Engineer: The target is a ubiquitin Mut7-C domain-containing protein from Chloroflexota, possibly just one domain of it.

Target sequence: MKIYLGGHLNFYHPQKGNWLAVELESPARLTEILQAAGIPLGEVHLVVINGEQVDLQEAMISAEAEVKLYPAVGGGK

The binder is a nanobody, starting from: EVQLQASGGGLVQPGGSLRLSCAASGIIYSLNLMSWYRQAPGKQREVVATILSDGSTSYQDSVEGRFTISRDMAKNTVYLQMNSLKPEDTAVYFCNALVYSGVLKQYWGQGTQVTVSS

Folding the sequences together gives this model.
């Protein structure tokens, strides 16, 4: 499966791509996937799984899931 | 391919201690994250403790202060020290690794039974 890294989240991708490739044998907690990939949880504002918004802290990801992540909307500091 | 071997489970009285080990072997490029999960009968598998490659740790609220996850980098082994064990800690414990080498790939070890008898 692949996880879409919207906005500036792709900066944290190890290869700077917009899609993090993930191979799962069984469902995994999204927070652990992101931590393993080096993506700070605090940078993720919106989590969309199979077209539905879900809570980041509650998300379990299966090998068939369609996952998109977006940062907070905003300008400067 | 990475293989994980978990051990150290057993039967213990309430208030007792156990130390679980998870040894990683095979072609290992980077162990980005290792964690312990547990599954009690009739319940969903849940994360218990996590350790990242930078040494940072996190714990489930119910075990924080009682369980300690640690790592031996030279042996590619992760430990879970479980103190002040309670009957509700009874479960099959699984180790999990997330390894990055262009793709983030998940590996699971075999379960090891922990039983805390009252």
């Amino acid at each position: 499966m692949k996880i879409y890294l919207g906005g500036h989240l792709n900066f944290y991708h190890p290869q700077k791509g917009n899609w993090l490739a993930v191979e799962l044998e069984s469902p995994a907690r999204l927070t652990e996937i992101l931590q393993a990939a080096g993506i700070p949880l605090g940078e993720v504002h919106l989590v969309v799984i199979n077209g539905e918004q879900v809570d980041l802290q509650e998300a379990m990801i299966s090998a068939e899931a369609e996952v998109k992540l977006y940062p907070a909307v905003g300008g400067g500091k | 391919e990475v293989q994980l071997q978990a051990s150290g489970g057993g039967l213990v009285q309430p208030g007792g201690s156990l130390r679980l080990s998870c040894a990683a072997s095979g072609i290992i490029y980077s162990l980005n994250l290792m964690s312990w999960y547990r599954q009690a009968p009739g319940k969903q598998r849940e994360v218990v403790a996590t350790i990242l490659s930078d040494g940072s740790t996190s714990y489930q609220d119910s075990v924080e202060g009682r369980f300690t996850i640690s790592r031996d980098m030279a042996k590619n082994t992760v430990y879970l020290q479980m103190n002040s064990l309670k009957p509700e800690d009874t479960a099959v414990y699984f180790c999990n690794a997330l390894v990055y080498s262009g793709v983030l790939k998940q590996y699971w070890g075999q379960g090891t039974q922990v039983t805390v008898s009252s």

Numbering runs sequentially along each chain, without an antibody scheme. Where is the site?

Analyst: It spans the target's strand L20 to E23, the following loop through A28, a helix bearing E32, I33, Q35, A36 and A37, and a loop around P14. Every structure and binding outcome here is computed rather than measured.

Engineer: Each round is compared with the parent sequence, the best design so far. Mutations are always in the nanobody. N32 in CDR1 hydrogen-bonds to the target's A36 backbone. In CDR3, N96 grazes target E32, and L98 rests against E32 and A36. How would you categorise N32->D + N96->D + L98->G?

Analyst: Strongly affinity-reducing, by prediction. No reliable binding pose emerges. New negative charges near E32 and the lost leucine could both hurt.

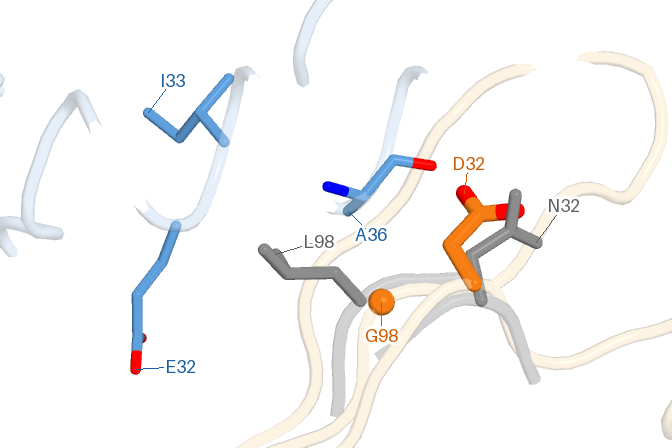
L98->G and N32->D overlaid on the parent's pose by target E32, I33 and A36, with old side chains gray, new ones orange and target residues blue. Here and below, any dashes link polar atoms that lie close in one sampled model; the text goes by what most predictions agree on, which may be fewer bonds.

Engineer: L104 in CDR3 pairs its backbone with target A21 and E23, while its side chain meets V22, I33 and A36. Which way does affinity move with L104->R?

Analyst: Sharply downward in the prediction, with no dependable pose. This hydrophobic patch between strand and helix probably accommodates a long, charged side chain poorly.

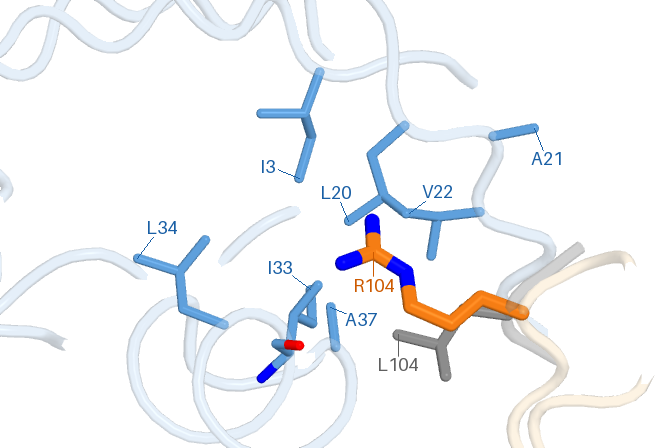
L104->R overlaid on the parent's pose near target V22, I33 and A37.

Engineer: Q106 in CDR3 pairs backbones with target E23, touches L24 and hydrogen-bonds to the E25 and S26 backbone. N32 holds target A36. If I order N32->A + Q106->N, should it bind better or worse?

Analyst: Much worse is the prediction, and the placement is uncertain. Alanine has no side-chain hydrogen bond to offer, and asparagine may be too short to reach the loop.

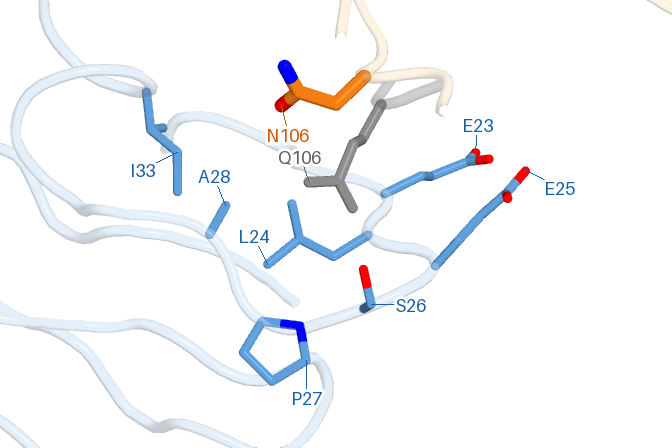
Q106->N overlaid on the parent's pose beside target E23 to S26.

Engineer: T50 in CDR2 hydrogen-bonds to target E32, L98 meets E32 and A36, and V103 in CDR3 lies along target A21 to E23. What category fits T50->E + L98->I + V103->G?

Analyst: Predicted affinity-reducing, without a trustworthy pose. Glutamate may repel E32, isoleucine may fit differently, and glycine may loosen the strand pairing. Their effects can't be separated.

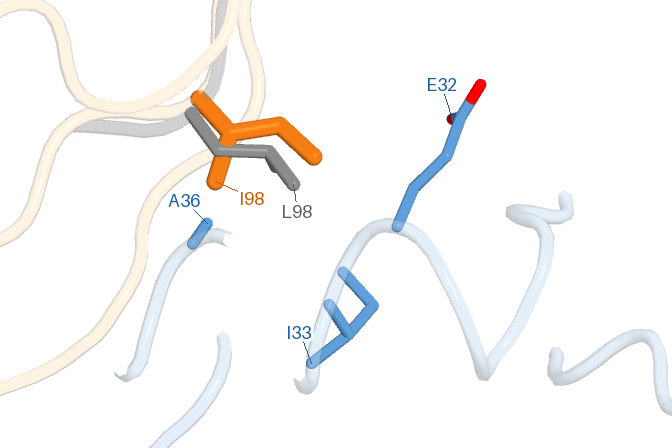
L98->I near target E32, I33 and A36.

Engineer: Y100 in CDR3 leans on target P14, and L104 fills the hydrophobic patch. Where does Y100->D + L104->E take affinity?

Analyst: Far downward, as modelled, with no settled pose. Burying a carboxylate at 104 is a plausible cost, though this pair doesn't isolate it.

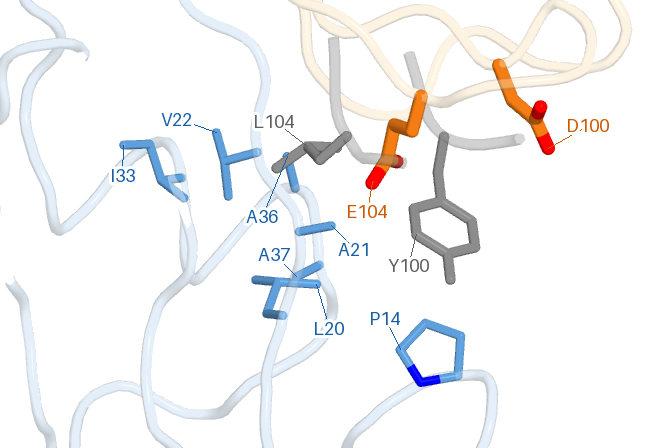
L104->E and Y100->D overlaid on the parent's pose near target P14, V22 and I33.

Engineer: L33 in CDR1 contacts target E32 and A36, T50 bonds to E32, and Y100 touches P14. Would L33->I + T50->N + Y100->R bind better or worse?

Analyst: Predicted binding drops steeply, and no convincing complex forms. Reshaping the side chains against the helix may matter, but no single mutation can be blamed.

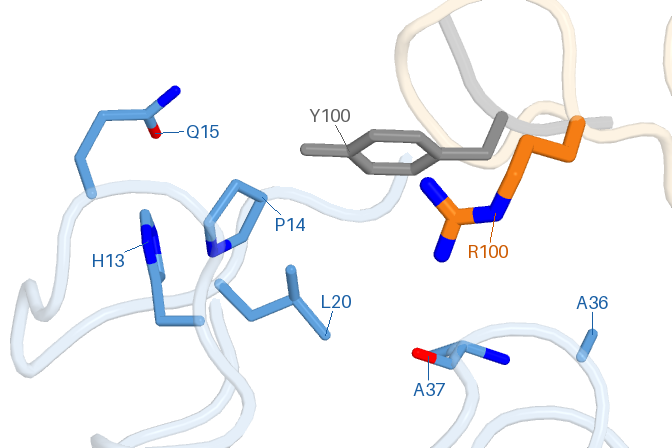
Y100->R near target H13, P14 and Q15.

Engineer: L33 sits against the target helix, and L104 between helix and strand. How do you classify L33->F + L104->R?

Analyst: As heavily affinity-reducing in the model, again with an unresolved pose. L104->R does comparable damage alone, so we learn little about phenylalanine.

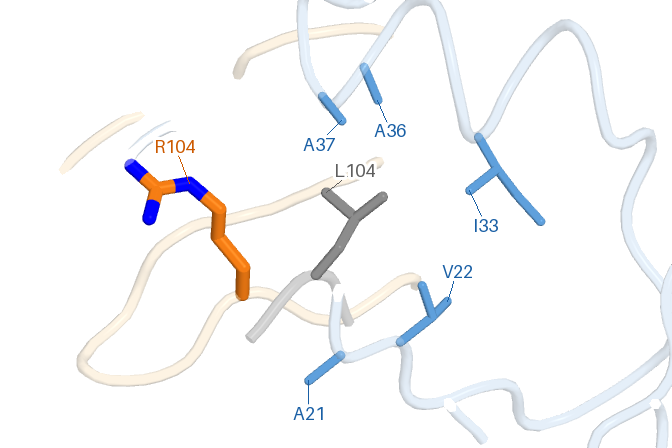
L104->R overlaid on the parent's pose by target V22, I33 and A36.

Engineer: S35 in CDR1 hydrogen-bonds to target E32, L52 in CDR2 touches target Q35, and Q106 grips the loop. Which direction for S35->F + L52->N + Q106->W?

Analyst: A large predicted fall, with no credible pose. Bulky rings replace polar side chains, possibly crowding the interface, while position 52 loses hydrophobic surface.

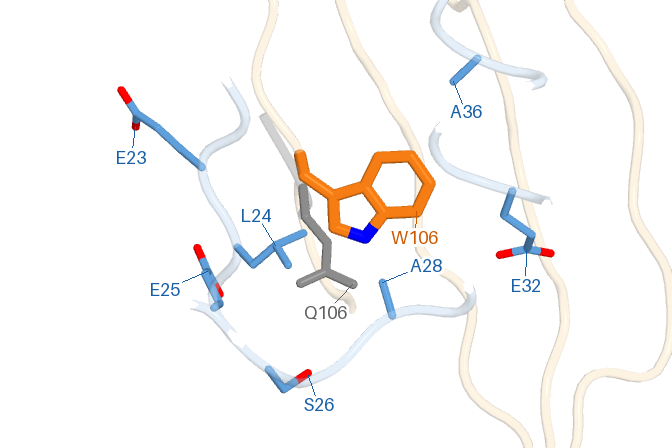
Q106->W overlaid on the parent's pose beside target L24, E25 and S26.

Engineer: Take L33->M alone, where leucine contacts target E32 and A36. Better or worse as a binder?

Analyst: Much worse, by prediction, and it finds no reliable pose. Methionine is also hydrophobic, so leucine's branched shape probably matters against this helix.

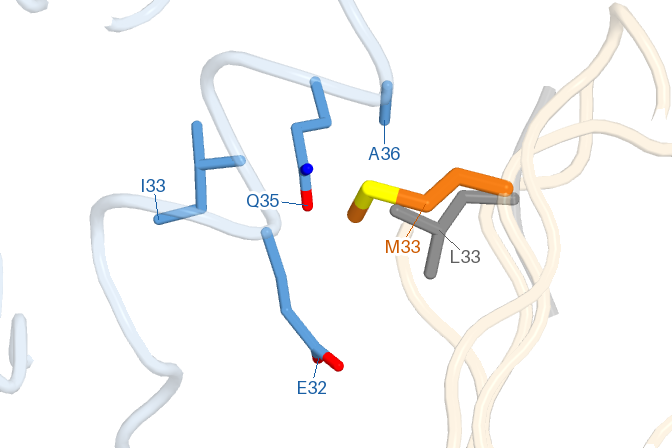
L33->M overlaid on the parent's pose by target E32, Q35 and A36.

Engineer: Q106 bonds to the target backbone at E23, E25 and S26. Which category does Q106->Y fall into?

Analyst: Affinity-reducing, as computed, with the pose in doubt. Tyrosine probably can't reproduce the bonds that glutamine's amide makes to the loop.

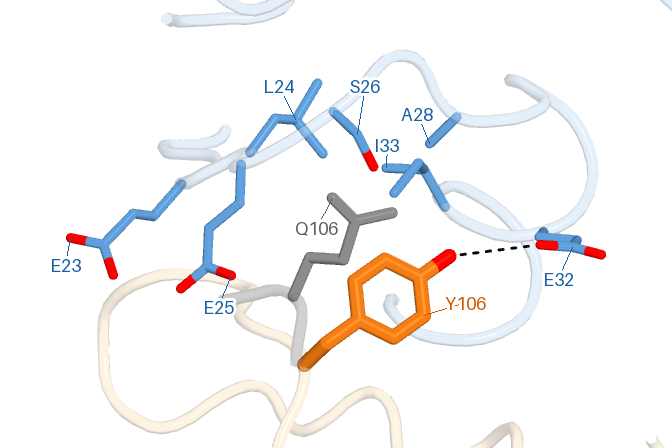
Q106->Y beside target E23 to S26.

Engineer: K105 in CDR3 lies against target E23 and forms a salt bridge with it. Which way does K105->R move affinity?

Analyst: Upward, in the prediction, so it enters the parent sequence. Arginine keeps the contact and salt bridge, and its broad guanidinium group may engage the carboxylate better. Elsewhere, T50 loses its hydrogen bond to target E32.

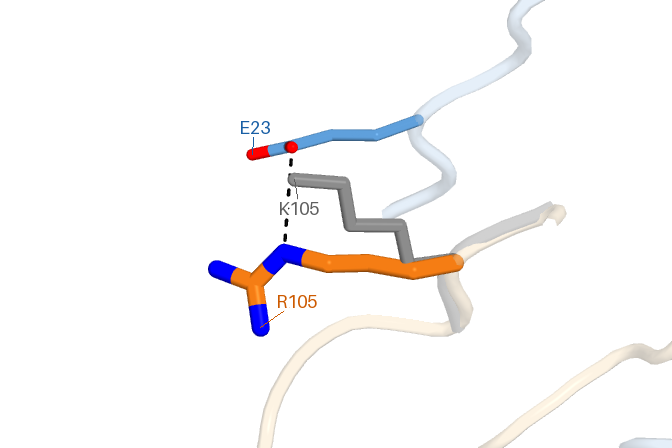
K105->R beside target E23.

Engineer: Y100 still rests on target P14. Would an order of Y100->D get me a better or worse binder?

Analyst: Neither; predicted binding is about the same, and the parent sequence stays. Aspartate makes no lasting target contact, while T50 regains its bond to E32. The P14 contact seems dispensable, which points to L104->E as the likelier problem in the earlier pair.

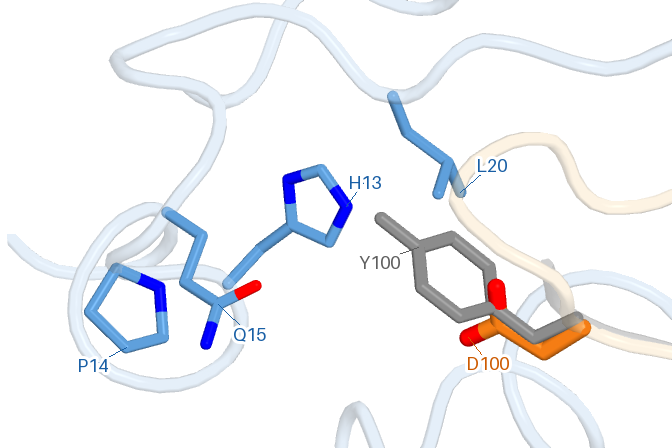
Y100->D near target H13, P14 and Q15.

Engineer: N32 bonds to the target's A36 backbone, and L98 covers E32 and A36. How would you categorise N32->G + L98->E?

Analyst: Strongly affinity-reducing, by computation, with no dependable pose. Glycine removes the bonding amide, and glutamate likely repels target E32.

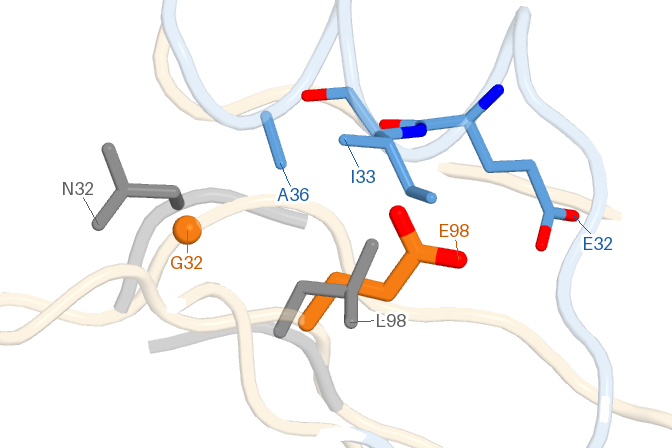
L98->E and N32->G overlaid on the parent's pose by target E32, I33 and A36.

Engineer: S35 now only brushes target E32, while L98 lies against E32 and A36. Where does affinity go with S35->T + L98->D?

Analyst: Steeply downward in the model, leaving the pose undetermined. An acid beside E32 is again a suspect, though threonine's part is unknown.

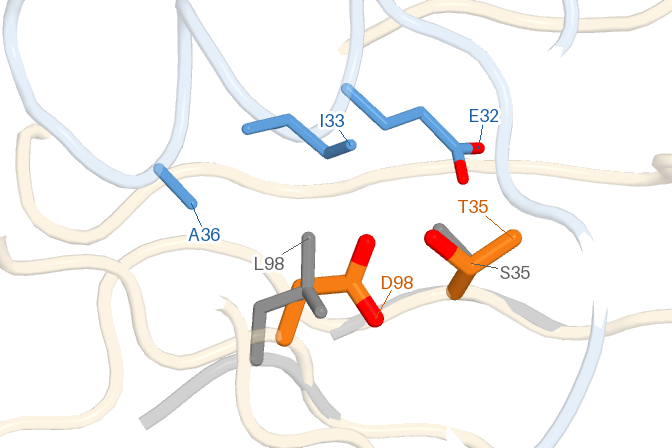
L98->D and S35->T overlaid on the parent's pose by target E32, I33 and A36.

Engineer: D54 and S56 in CDR2 have no steady hold on the target, and L98 meets E32 and A36. Should D54->T + S56->G + L98->Y bind better or worse?

Analyst: Much better, by prediction, and all three join the parent sequence. Y98 keeps those helix contacts and adds a hydrogen bond to E32. T54 and G56 stay clear of the target, and L104 loses touch with target V22. Tyrosine's ring and hydroxyl offer a plausible explanation, but the CDR2 mutations may contribute.

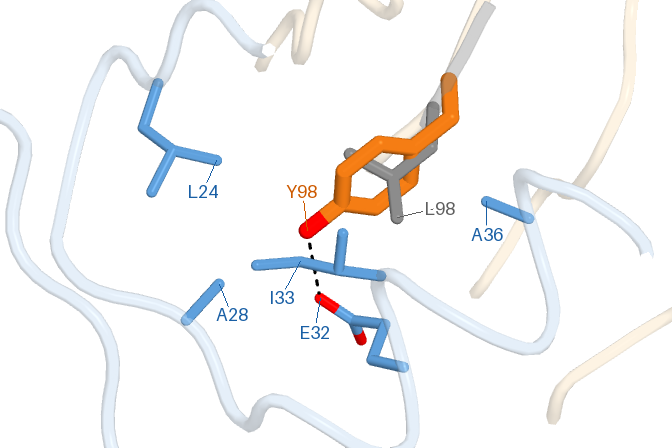
L98->Y near target E32, I33 and A36.

Engineer: L33 now touches target E32, Q35 and A36, and Y100 touches P14. L104 pairs with the strand and contacts I33, A36 and A37. What category suits L33->Y + Y100->P + L104->V?

Analyst: Greatly affinity-reducing, as predicted. Y33 keeps the same neighbours, and P100 leaves P14 and just skims A36. V104 retains the backbone pairing and A37, but trades I33 and A36 for L20 and V22. The shorter valine may hold the helix less well, or proline may strain CDR3.

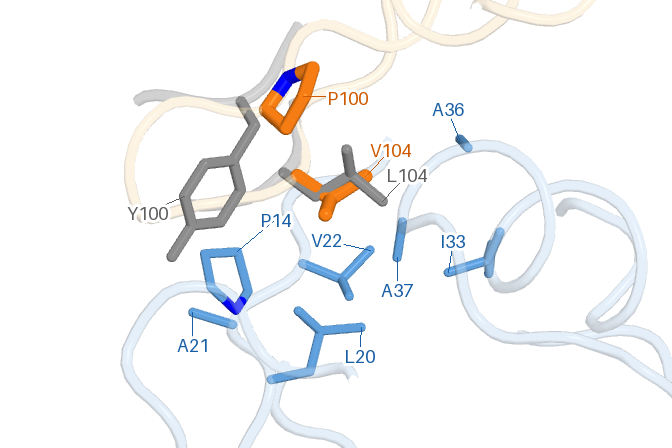
L104->V and Y100->P near target P14, L20, V22 and A37.

Engineer: Neither S53 nor T57 in CDR2 makes steady target contact. Which direction does S53->G + T57->I take affinity?

Analyst: Upward, as modelled, and both are carried into the parent sequence. Neither new residue engages the target, so contacts don't explain the gain. A change in CDR2's shape is one possibility.

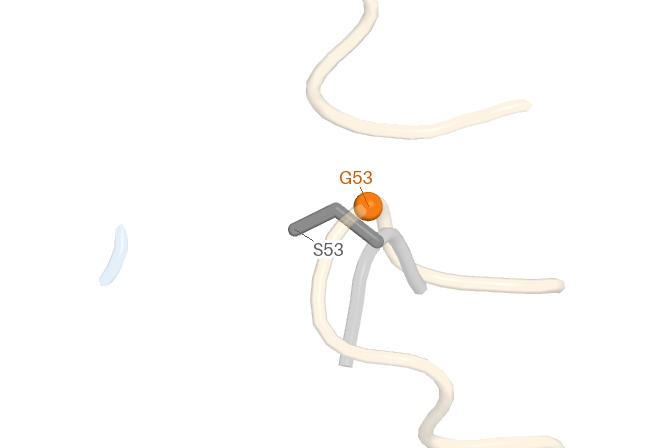
S53->G, with no target residue close enough to draw.

Engineer: N96 grazes target E32, Y98 bonds to E32 and touches A36, and L104 pairs with the strand while contacting A36 and A37. Is N96->T + Y98->K + L104->D a better or worse binder to order?

Analyst: Far worse, the prediction says, with no reliable pose. Lysine might attract E32, but it lacks the ring, and aspartate brings charge into the hydrophobic patch.

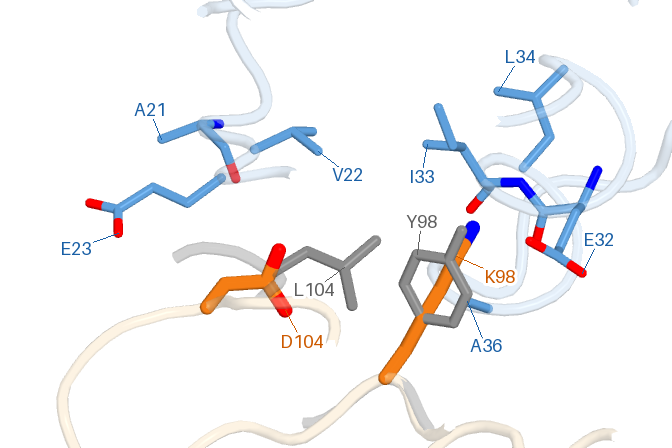
L104->D and Y98->K overlaid on the parent's pose near target V22, E32 and A36.

Engineer: Y98 holds target E32 and A36, Y100 touches P14, and L104 bridges strand and helix. How do you classify Y98->R + Y100->R + L104->H?

Analyst: Strongly affinity-reducing in the prediction, with no convincing complex. Polar replacements at 98 and 104 probably sacrifice packing, though their shares are unknown.

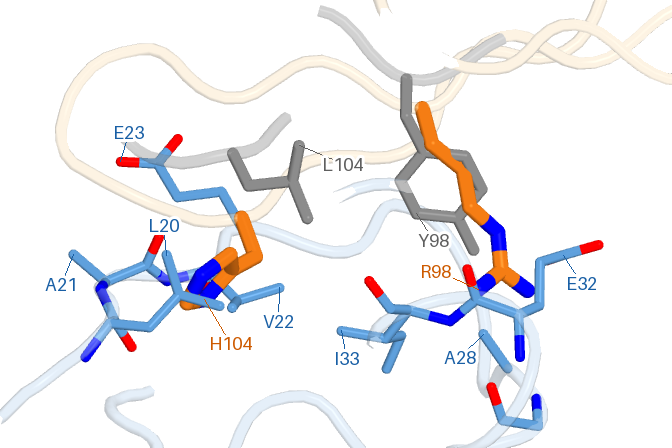
L104->H and Y98->R overlaid on the parent's pose near target V22, E32 and I33.

Engineer: Which design comes out best overall?

Analyst: The one carrying S53->G + D54->T + S56->G + T57->I + L98->Y + K105->R. It is predicted to bind far better than the start, with a confidently modelled interface.

Its sequence: EVQLQASGGGLVQPGGSLRLSCAASGIIYSLNLMSWYRQAPGKQREVVATILGTGGISYQDSVEGRFTISRDMAKNTVYLQMNSLKPEDTAVYFCNAYVYSGVLRQYWGQGTQVTVSS

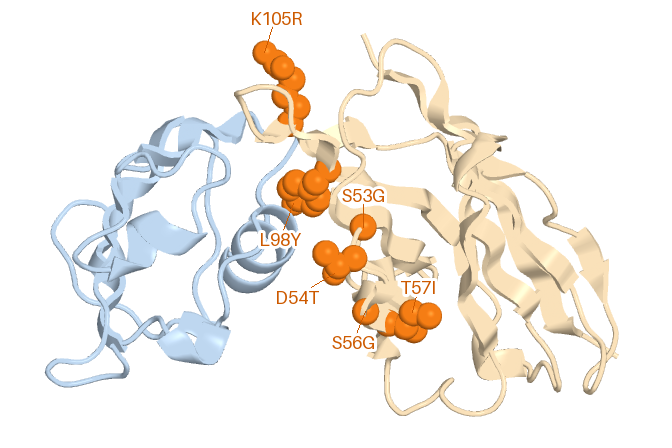
The whole final complex, with the target pale blue, the binder pale orange and side chains that differ from the start as orange spheres.

Engineer: So what does this target want from a binder?

Analyst: The predictions favor a CDR3 that pairs its backbone with the target strand at A21 and E23. Along it, they favor valine at 103 against the strand, leucine at 104 for the hydrophobic patch, arginine at 105 for E23, and glutamine at 106 for the E25 and S26 backbone. Framework W108 also holds that loop.

At the helix, the favored design presents hydrogen-bond donors to target E32, namely Y98 and framework Y37. The binder's N32 bonds to the A36 backbone, while L33 and L52 supply hydrophobic contact. Position 100 appears more forgiving, and the CDR2 mutations are retained without a direct contact to explain them.

The predictions argue against methionine at 33, arginine at 104 and tyrosine at 106, each tested alone. Combined mutations suggest also avoiding acids facing target E32, removal of the amide at 32, and other charged or polar side chains at 104.